# Redesigning a minibinder for a cytidine deaminase

The target was cytidine deaminase from Candidatus Magasanikbacteria.

Target sequence: MEEKMKVVSFTSLPVWQQKLIFDADEARRHSSSPYSKFKVGAAIQCSQPNTDPVVVYLGCNVENAMYVVTHAEQAAINEACLNEPEKPYIIAIAVVLPAETIDQHALPCGYCRQWIREFGSDDTLVLGAKLNSAGDIWQVEVVTLEELLPFSFGPNNLGK

Starting minibinder, 63 residues: GEKFEFSEEKEVTGRRIKYVNMFFTDGSYVHFKTQKQFKRFLKHILKNGLENKVKYLEAEFFQ

The predicted pose of the binder on its target:
């Protein structure tokens, strides 16, 4: 019986989720992070995996010399807002992080969890992917947004 | 688009694509806009023995 968080091997996921993580990893490679050297990528799917057309939005983190950072997840959300005719709905989001410490979670920070909540629901799928030392996608943490941000404050709390 | 069995993937990689869709046995699919994107993921499928999860490919080409 599952508890709070499920960690699975990358290749055991439904293949569309593997592709979403692949897209997030490709986005990660574009990160401009010369100060932290911590490259993060994100990919957001706003369409059901069997719906035509498939719609995926990408982001990577970008830093400046004042240590101000745009997070990968927020960048992906910004792209979704630019391209969707109405407020985006996030079916799933994948985040890929370097595996400098294998013991740490590869999940969005609290700031980004609130941003995802704005455009998602309790059922929104969050895929946190870890790279191994060879740079390959290895393990994936699979959670719902409800698990990451229980009893959250969201748009409904402000009356629509 | 033109349909291909997974075993015919080299016919897709050998041409200039407008797009490729890869359909899976669970009813989902993914979309590729470039050969680079497609070839990277195709390599992933082959390396990990995931061929049996691919139902078919659909592609449109520049002619």
């Amino acid at each position: 019986m599952e508890e709070k968080m499920k960690v699975v091997s990358f290749t055991s996921l439904p293949v569309w989720q593997q592709k979403l993580i692949f897209d997030a990893d490709e986005a990660r490679r574009h990160s401009s992070s010369p100060y932290s050297k911590f490259k993060v990528g994100a990919a957001i799917q706003c369409s059901q995996p069997n719906t035509d057309p498939v719609v995926v939005y990408l982001g990577c983190n970008v830093e400046n010399a004042m240590y101000v950072v745009t997070h990968a997840e927020q960048a992906a959300i910004n792209e979704a807002c630019l391209n969707e005719p109405e407020k985006p709905y996030i079916i799933a989001i994948a985040v890929v992080l370097p595996a400098e410490t294998i013991d740490q979670h590869a999940l969005p920070c609290g700031y980004c969890r609130q941003w995802i909540r704005e455009f998602g629901s309790d059922d929104t799928l969050v895929l946190g992917a870890k790279l191994n030392s060879a740079g390959d996608i290895w393990q994936v943490e699979v959670v719902t947004l409800e698990e990451l941000l229980p009893f959250s404050f969201g748009p409904n709390n402000l009356g629509k | 688009g033109e349909k291909f069995e997974f075993s015919e993937e080299k016919e897709v990689t050998g041409r200039r694509i407008k797009y490729v869709n890869m359909f899976f046995t669970d009813g989902s699919y993914v979309h590729f806009k470039t050969q680079k994107q497609f070839k990277r993921f195709l390599k992933h499928i082959l390396k990990n023995g995931l061929e049996n999860k691919v139902k078919y490919l659909e592609a449109e080409f520049f002619q």

Nothing was measured in a lab: all structures and effects on binding were computed.

## Design 1

Changing the binder's phenylalanine 24 to isoleucine, phenylalanine 41 to glutamine and histidine 44 to valine gave a large loss of predicted binding. Binder Phe41 had rested against target Val15, Lys19 and Phe22, while binder His44 hydrogen-bonded to target Gln18. The variant had no reliable placement, perhaps because glutamine covers a greasy patch poorly and valine's side chain cannot hydrogen-bond. The starting sequence remained the working design.

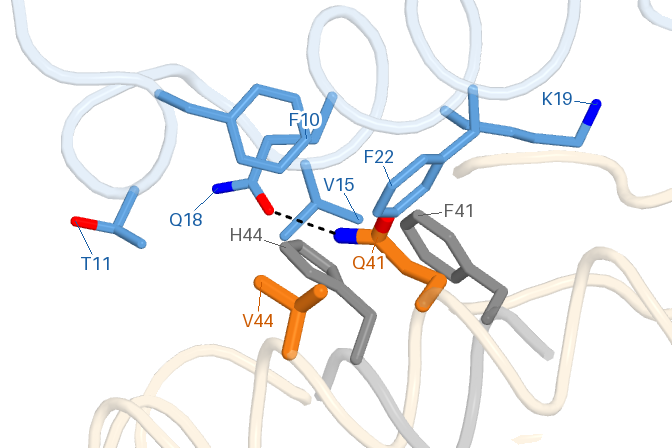
Binder phenylalanine 41 to glutamine and histidine 44 to valine, with old side chains gray, new ones orange, and target residues including Phe10, Gln18 and Phe22 blue. Throughout, dashed lines are the polar contacts of just the one model drawn; the discussion ignores those that don't recur across predictions.

## Design 2

Substituting tyrosine 29 to isoleucine, phenylalanine 32 to glutamine and lysine 47 to arginine seemed not to matter for predicted binding. Binder Ile29 kept the backbone hydrogen bond to target Pro49 and replaced tyrosine's other bonds with packing along that loop. Binder Gln32 added a hydrogen bond to target Lys19, and Arg47 found no steady partner. Packing against target Thr11 and Val15 thinned elsewhere, so gains and losses may have cancelled. Nothing was kept.

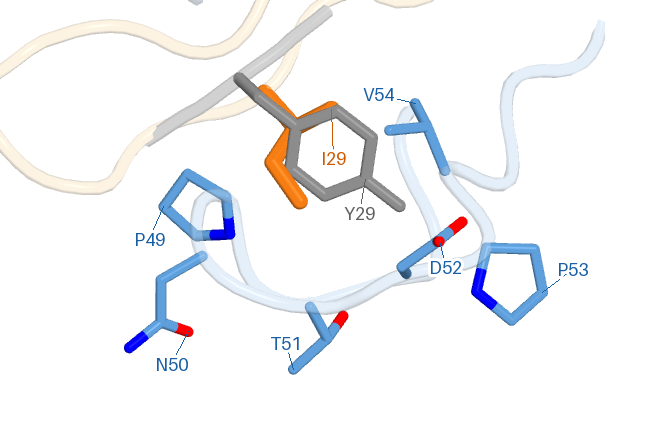
Binder tyrosine 29 to isoleucine, beside the target loop from Pro49 to Val54.

## Design 3

With glutamate 9 to isoleucine, phenylalanine 24 to tyrosine and tyrosine 29 to lysine, the binder was predicted to hold far less tightly than the working design, which stayed. Binder Lys29 traded tyrosine's side-chain hydrogen bonds for a salt bridge to target Asp52. Binder Tyr24 still touched target Val15, and position 9 had no steady contact. These contacts did not readily explain so large a drop.

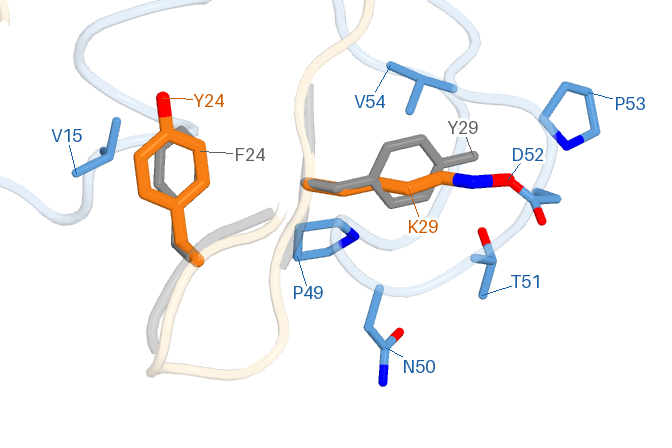
Binder tyrosine 29 to lysine and phenylalanine 24 to tyrosine, with target Val15, Pro49 and Asp52.

## Design 4

Arginine 40 to tyrosine, isoleucine 45 to methionine and asparagine 48 to threonine were together modelled as sharply lowering affinity, and were dropped. Binder Arg40 had lain against target Phe22 and formed a salt bridge with Glu26, while binder Asn48 touched target Thr11. No trustworthy complex emerged. Losing the positive charge beside an acidic residue was one plausible cause.

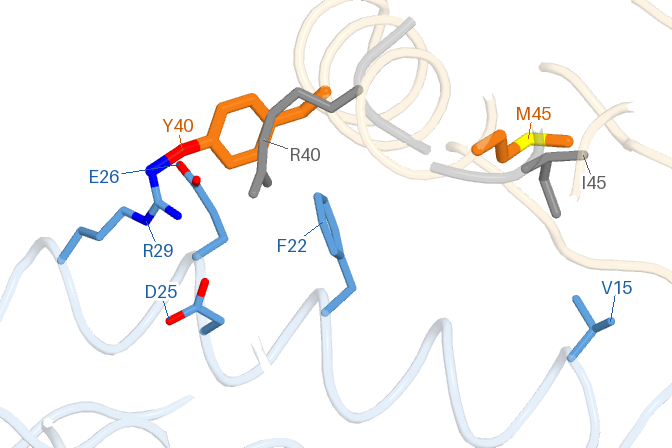
Binder arginine 40 to tyrosine and isoleucine 45 to methionine, with target Val15, Phe22 and Glu26.

## Design 5

Phenylalanine 24 to methionine, valine 30 to tyrosine and leucine 50 to histidine amounted to a heavy loss for predicted binding. The binder's Val30 had nestled against target Trp16 and Lys19, where a tyrosine ring may not fit. The variant's position was too uncertain to check this, and it was discarded.

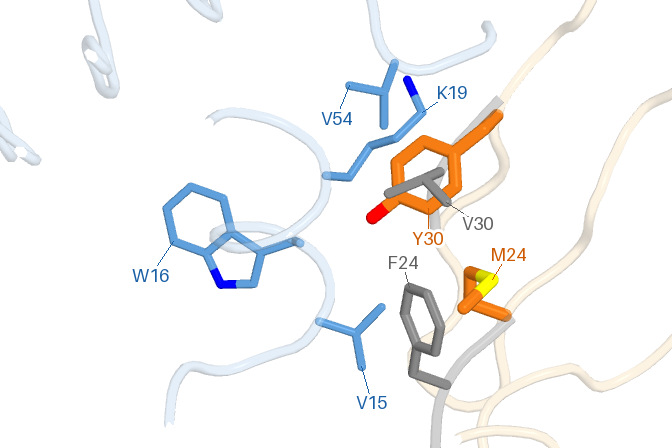
Binder valine 30 to tyrosine and phenylalanine 24 to methionine, with target Val15, Trp16 and Lys19.

## Design 6

The outcome of histidine 44 to leucine, leucine 50 to isoleucine and lysine 53 to phenylalanine was a steep fall in computed binding. Binder His44 had touched target Phe10 and Phe22 and made a hydrogen bond to Gln18 that leucine cannot supply. The binder's Lys53 had leaned on target Val15. With no dependable structure the cause stayed open, and the working design stood.

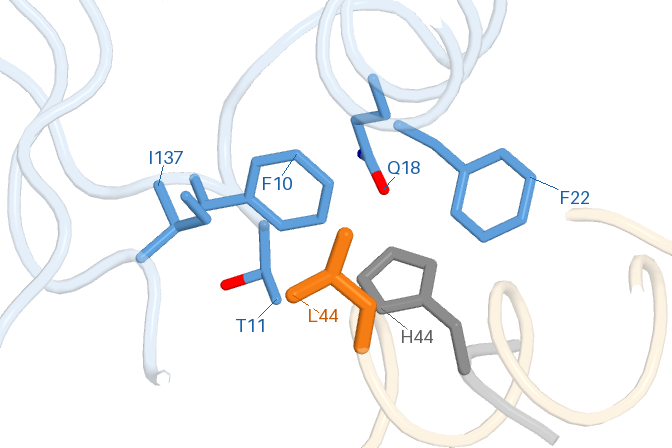
Binder histidine 44 to leucine, with target Phe10, Gln18 and Phe22.

## Design 7

Serine 28 to asparagine, isoleucine 45 to valine and lysine 53 to tyrosine seemed to hurt predicted binding badly. The binder's small Ser28 had sat against target Trp16 and Pro49, where asparagine might be crowded. The variant could not be placed with confidence and was set aside.

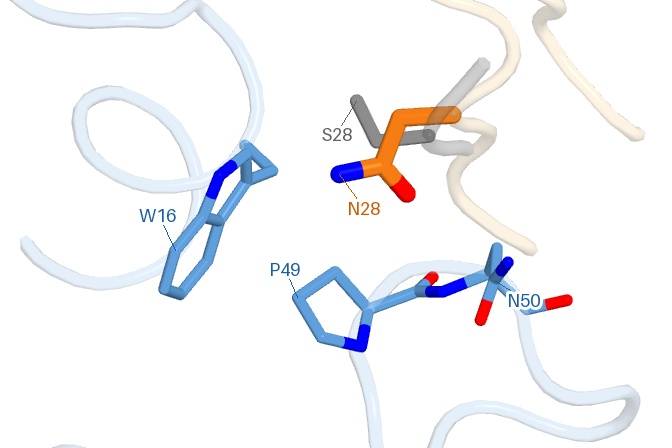
Binder serine 28 to asparagine, with target Trp16, Pro49 and Asn50.

## Design 8

The variant with phenylalanine 24 to tyrosine, valine 30 to isoleucine and leucine 50 to phenylalanine was expected to bind much more weakly than the working design. All three added bulk near the target helix bearing Val15, Trp16 and Gln18, which may have disturbed a close fit. No clear binding mode appeared, and none was kept.

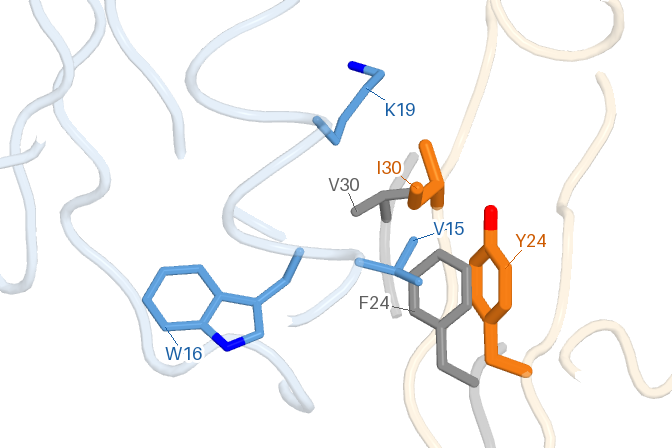
Binder valine 30 to isoleucine and phenylalanine 24 to tyrosine, with target Val15, Trp16 and Lys19.

## Design 9

Phenylalanine 24 to leucine, histidine 31 to glutamine and glutamine 37 to leucine were modelled as enhancing affinity. Binder Leu24 reached target Trp16 as well as Val15. Binder Gln31 gave up packing against target Val54 but gained a backbone hydrogen bond to Lys19. Binder Leu37 settled against target Glu26, where glutamine had made no steady contact. Better packing along the target helix may explain the gain, though no substitution was isolated. This became the working design.

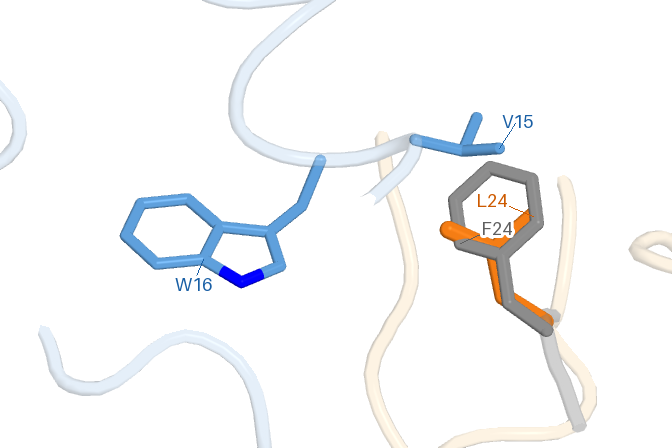
Binder phenylalanine 24 to leucine, with target Val15 and Trp16.

## Design 10

Leucine 24 to arginine, serine 28 to isoleucine and tyrosine 29 to histidine added up to a major setback for predicted binding. Arginine brought a charge to the binder position facing the target's nonpolar Val15 and Trp16, and isoleucine added bulk beside target Pro49. Either might explain why no credible complex formed. The substitutions were dropped.

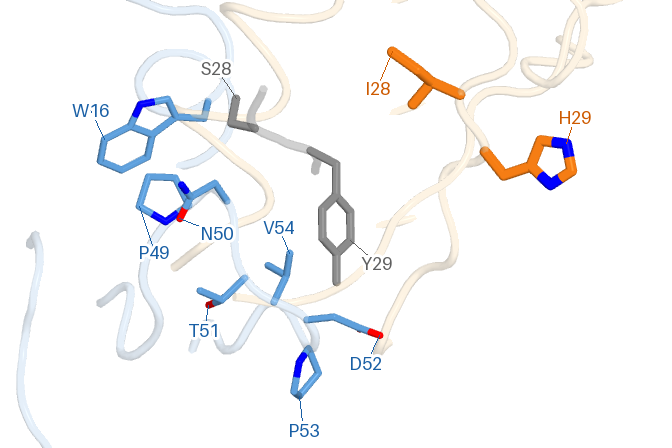
Binder tyrosine 29 to histidine and serine 28 to isoleucine, laid onto the earlier design's pose, with target Trp16, Pro49 and Asp52.

## Design 11

Histidine 44 to leucine, isoleucine 45 to leucine and leucine 50 to isoleucine produced a loss of predicted binding and were not kept. Binder Leu44 still met target Phe10 but lost the hydrogen bond to Gln18, while binder positions 45 and 50 still only grazed the target. The missing bond was a likely contributor, which new packing between binder Leu37 and target Phe22 apparently could not offset.

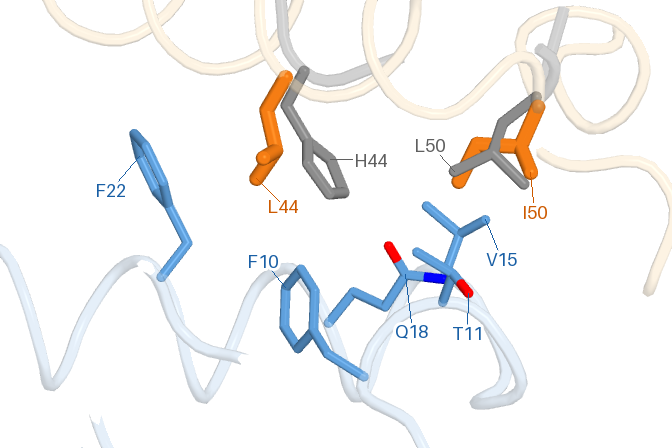
Binder histidine 44 to leucine and leucine 50 to isoleucine, with target Phe10, Val15 and Gln18.

## Design 12

Tyrosine 29 to histidine, lysine 36 to leucine and leucine 37 to valine appeared to make little difference to computed binding. Binder His29 preserved the hydrogen bonds to target Pro49 and Asp52. Binder Leu36 lost only a glancing contact with target Glu26, and binder Val37 touched both that residue and target Phe22. The interface was largely conserved, and the working design stayed unchanged.

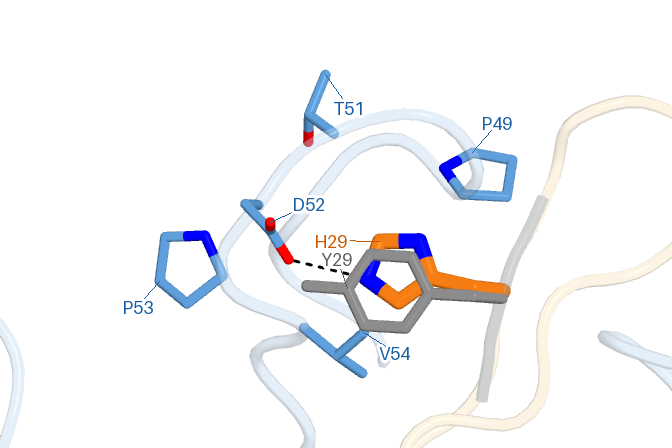
Binder tyrosine 29 to histidine, with target Pro49, Asp52 and Val54.

## Design 13

With lysine 36 to arginine, phenylalanine 41 to leucine and leucine 50 to tryptophan, the binder was predicted to grip far less tightly. Its Phe41 had spanned target Val15, Gln18, Lys19 and Phe22. Leucine may be too small for that surface, or tryptophan too large for the binder's loop. The variant lacked a convincing placement and was discarded.

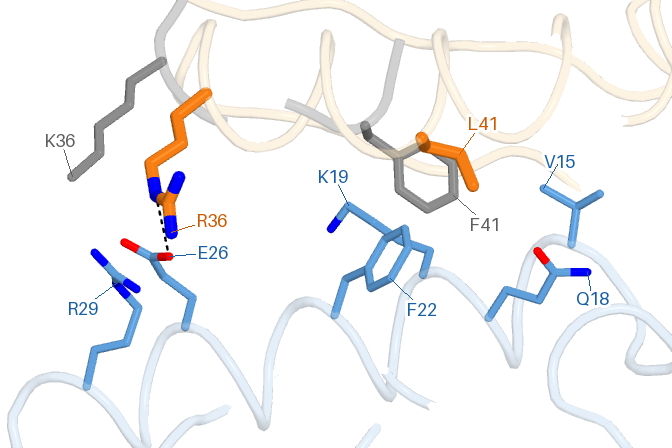
Binder phenylalanine 41 to leucine and lysine 36 to arginine, with target Val15, Lys19, Phe22 and Glu26.

## Design 14

Glutamine 31 to histidine, phenylalanine 32 to methionine and isoleucine 45 to valine were computed to lower affinity greatly. Binder His31 kept the backbone bond to target Lys19, binder Met32 still lay against that lysine, and binder Val45 lost just a faint touch on target Val15. The contacts left the drop unexplained, and nothing was carried forward.

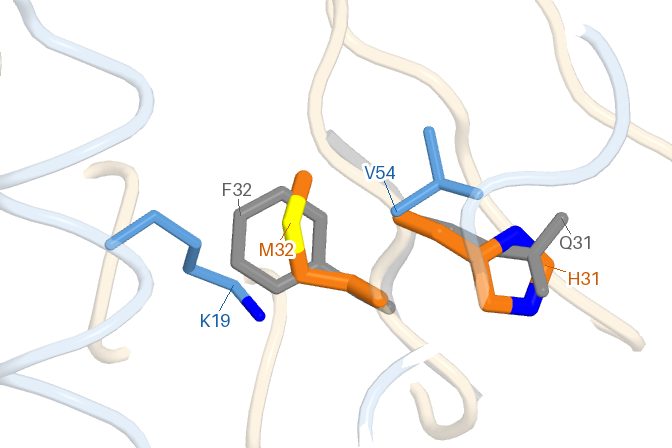
Binder glutamine 31 to histidine and phenylalanine 32 to methionine, with target Lys19 and Val54.

## Design 15

Leucine 24 to arginine, phenylalanine 32 to tyrosine and phenylalanine 41 to histidine came out as a severe loss for modelled binding. Each made the binder more polar where it had covered target Val15, Trp16, Lys19 or Phe22. Burying polar groups without partners is costly, which may be why no reliable complex appeared. The working design stood.

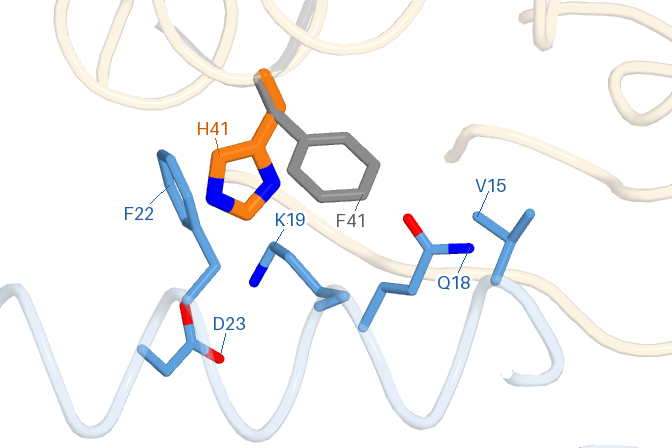
Binder phenylalanine 41 to histidine, laid onto the earlier design's pose, with target Val15, Lys19 and Phe22.

## Design 16

The result of valine 30 to isoleucine, leucine 37 to phenylalanine and leucine 50 to valine was a large decline in predicted binding. Binder position 30 again grew beside target Trp16 and Lys19, and a ring replaced the leucine facing target Glu26. Crowding was plausible, but the binder's placement was uncertain. None was retained.

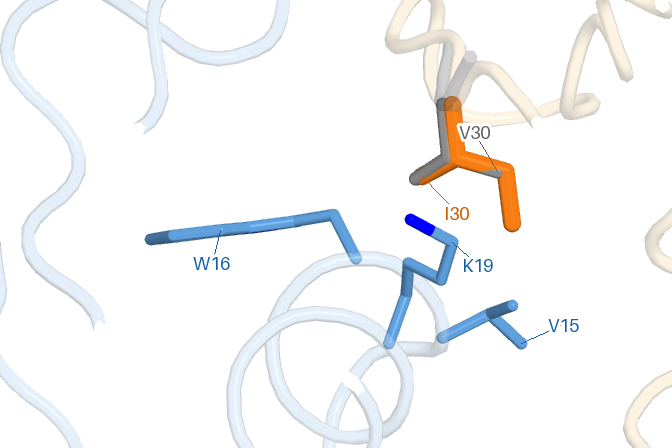
Binder valine 30 to isoleucine, with target Val15, Trp16 and Lys19.

## Design 17

Tyrosine 29 to histidine, valine 30 to tryptophan and arginine 40 to valine seemed very damaging to predicted binding, and were dropped. No well-defined complex emerged. Binder His29 had been tolerated in design 12, so suspicion fell on the bulky tryptophan beside target Trp16 and the removal of arginine's salt bridges to target Asp25 and Glu26.

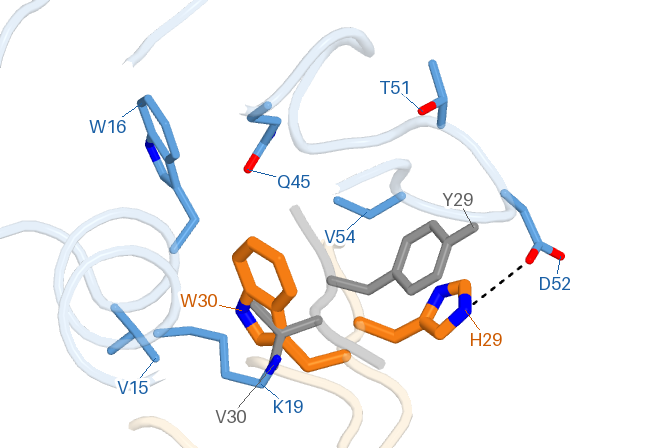
Binder tyrosine 29 to histidine and valine 30 to tryptophan, with target Trp16, Lys19 and Asp52.

## Design 18

The variant with phenylalanine 23 to tyrosine, tyrosine 29 to valine and lysine 53 to glutamate was predicted to bind more tightly than the working design. Binder Phe23 had made no steady contact, but Tyr23 hydrogen-bonded to target Asp52, perhaps taking over the job of the old Tyr29. Binder Val29 kept the backbone bond to target Pro49 and the packing against Val54, which binder Gln31 now touched too. Binder Glu53 still met target Val15. All three substitutions were kept, and the credit belonged to the set.

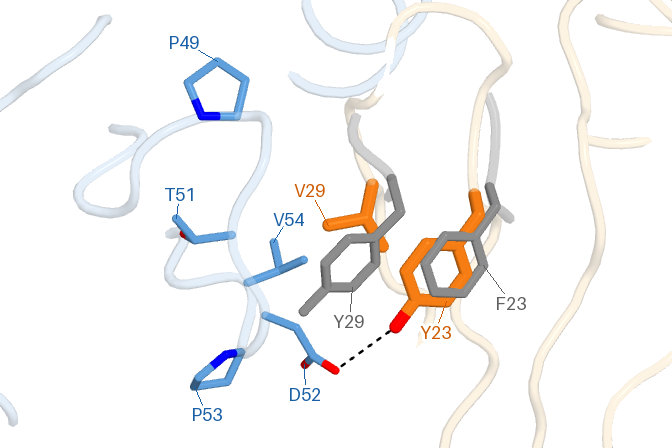
Binder tyrosine 29 to valine and phenylalanine 23 to tyrosine, with target Pro49, Asp52 and Val54.

## The final design

Design 18 was the best overall, with a confidently modelled interface and better predicted binding than the start. It carried Leu24, Gln31 and Leu37 from design 9, plus Tyr23, Val29 and Glu53.

Final sequence: GEKFEFSEEKEVTGRRIKYVNMYLTDGSVVQFKTQKLFKRFLKHILKNGLENEVKYLEAEFFQ

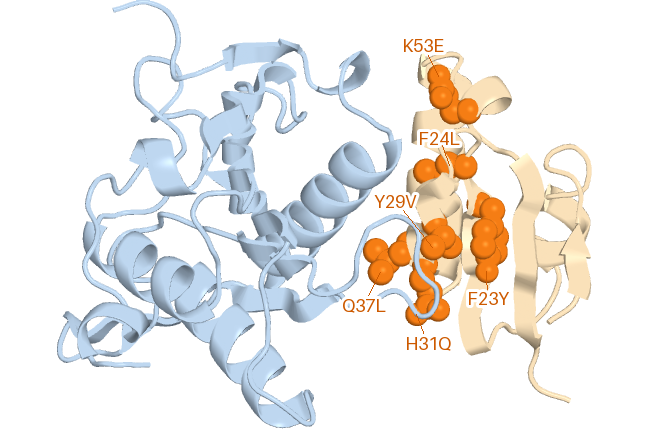
The whole final complex, with the target pale blue, the binder pale orange and side chains that differ from the start as orange spheres.

## What this target wants from a binder

Substitutions always came in threes, so these preferences are inferences. The predictions favored close nonpolar packing over target Val15, Trp16, Lys19 and Phe22, supplied by leucine at binder position 24, a compact valine at 30 and phenylalanine at 41. A small serine at 28 and leucine or valine at 37 flanked that patch.

Around it, they favored polar partners: binder His44 for target Gln18, a positive Arg40 for target Asp25 and Glu26, and a hydrogen-bond donor such as Tyr23 for target Asp52. Binder position 29 accepted tyrosine, histidine, isoleucine or valine, each keeping the backbone bond to target Pro49.

The predictions disfavored designs that enlarged binder positions 28 or 30, put arginine or tyrosine at 24, or replaced Arg40, Phe41 or His44. Every design altering binder Ile45 or Leu50 also fared worse, so even those lightly contacting residues looked safest left alone.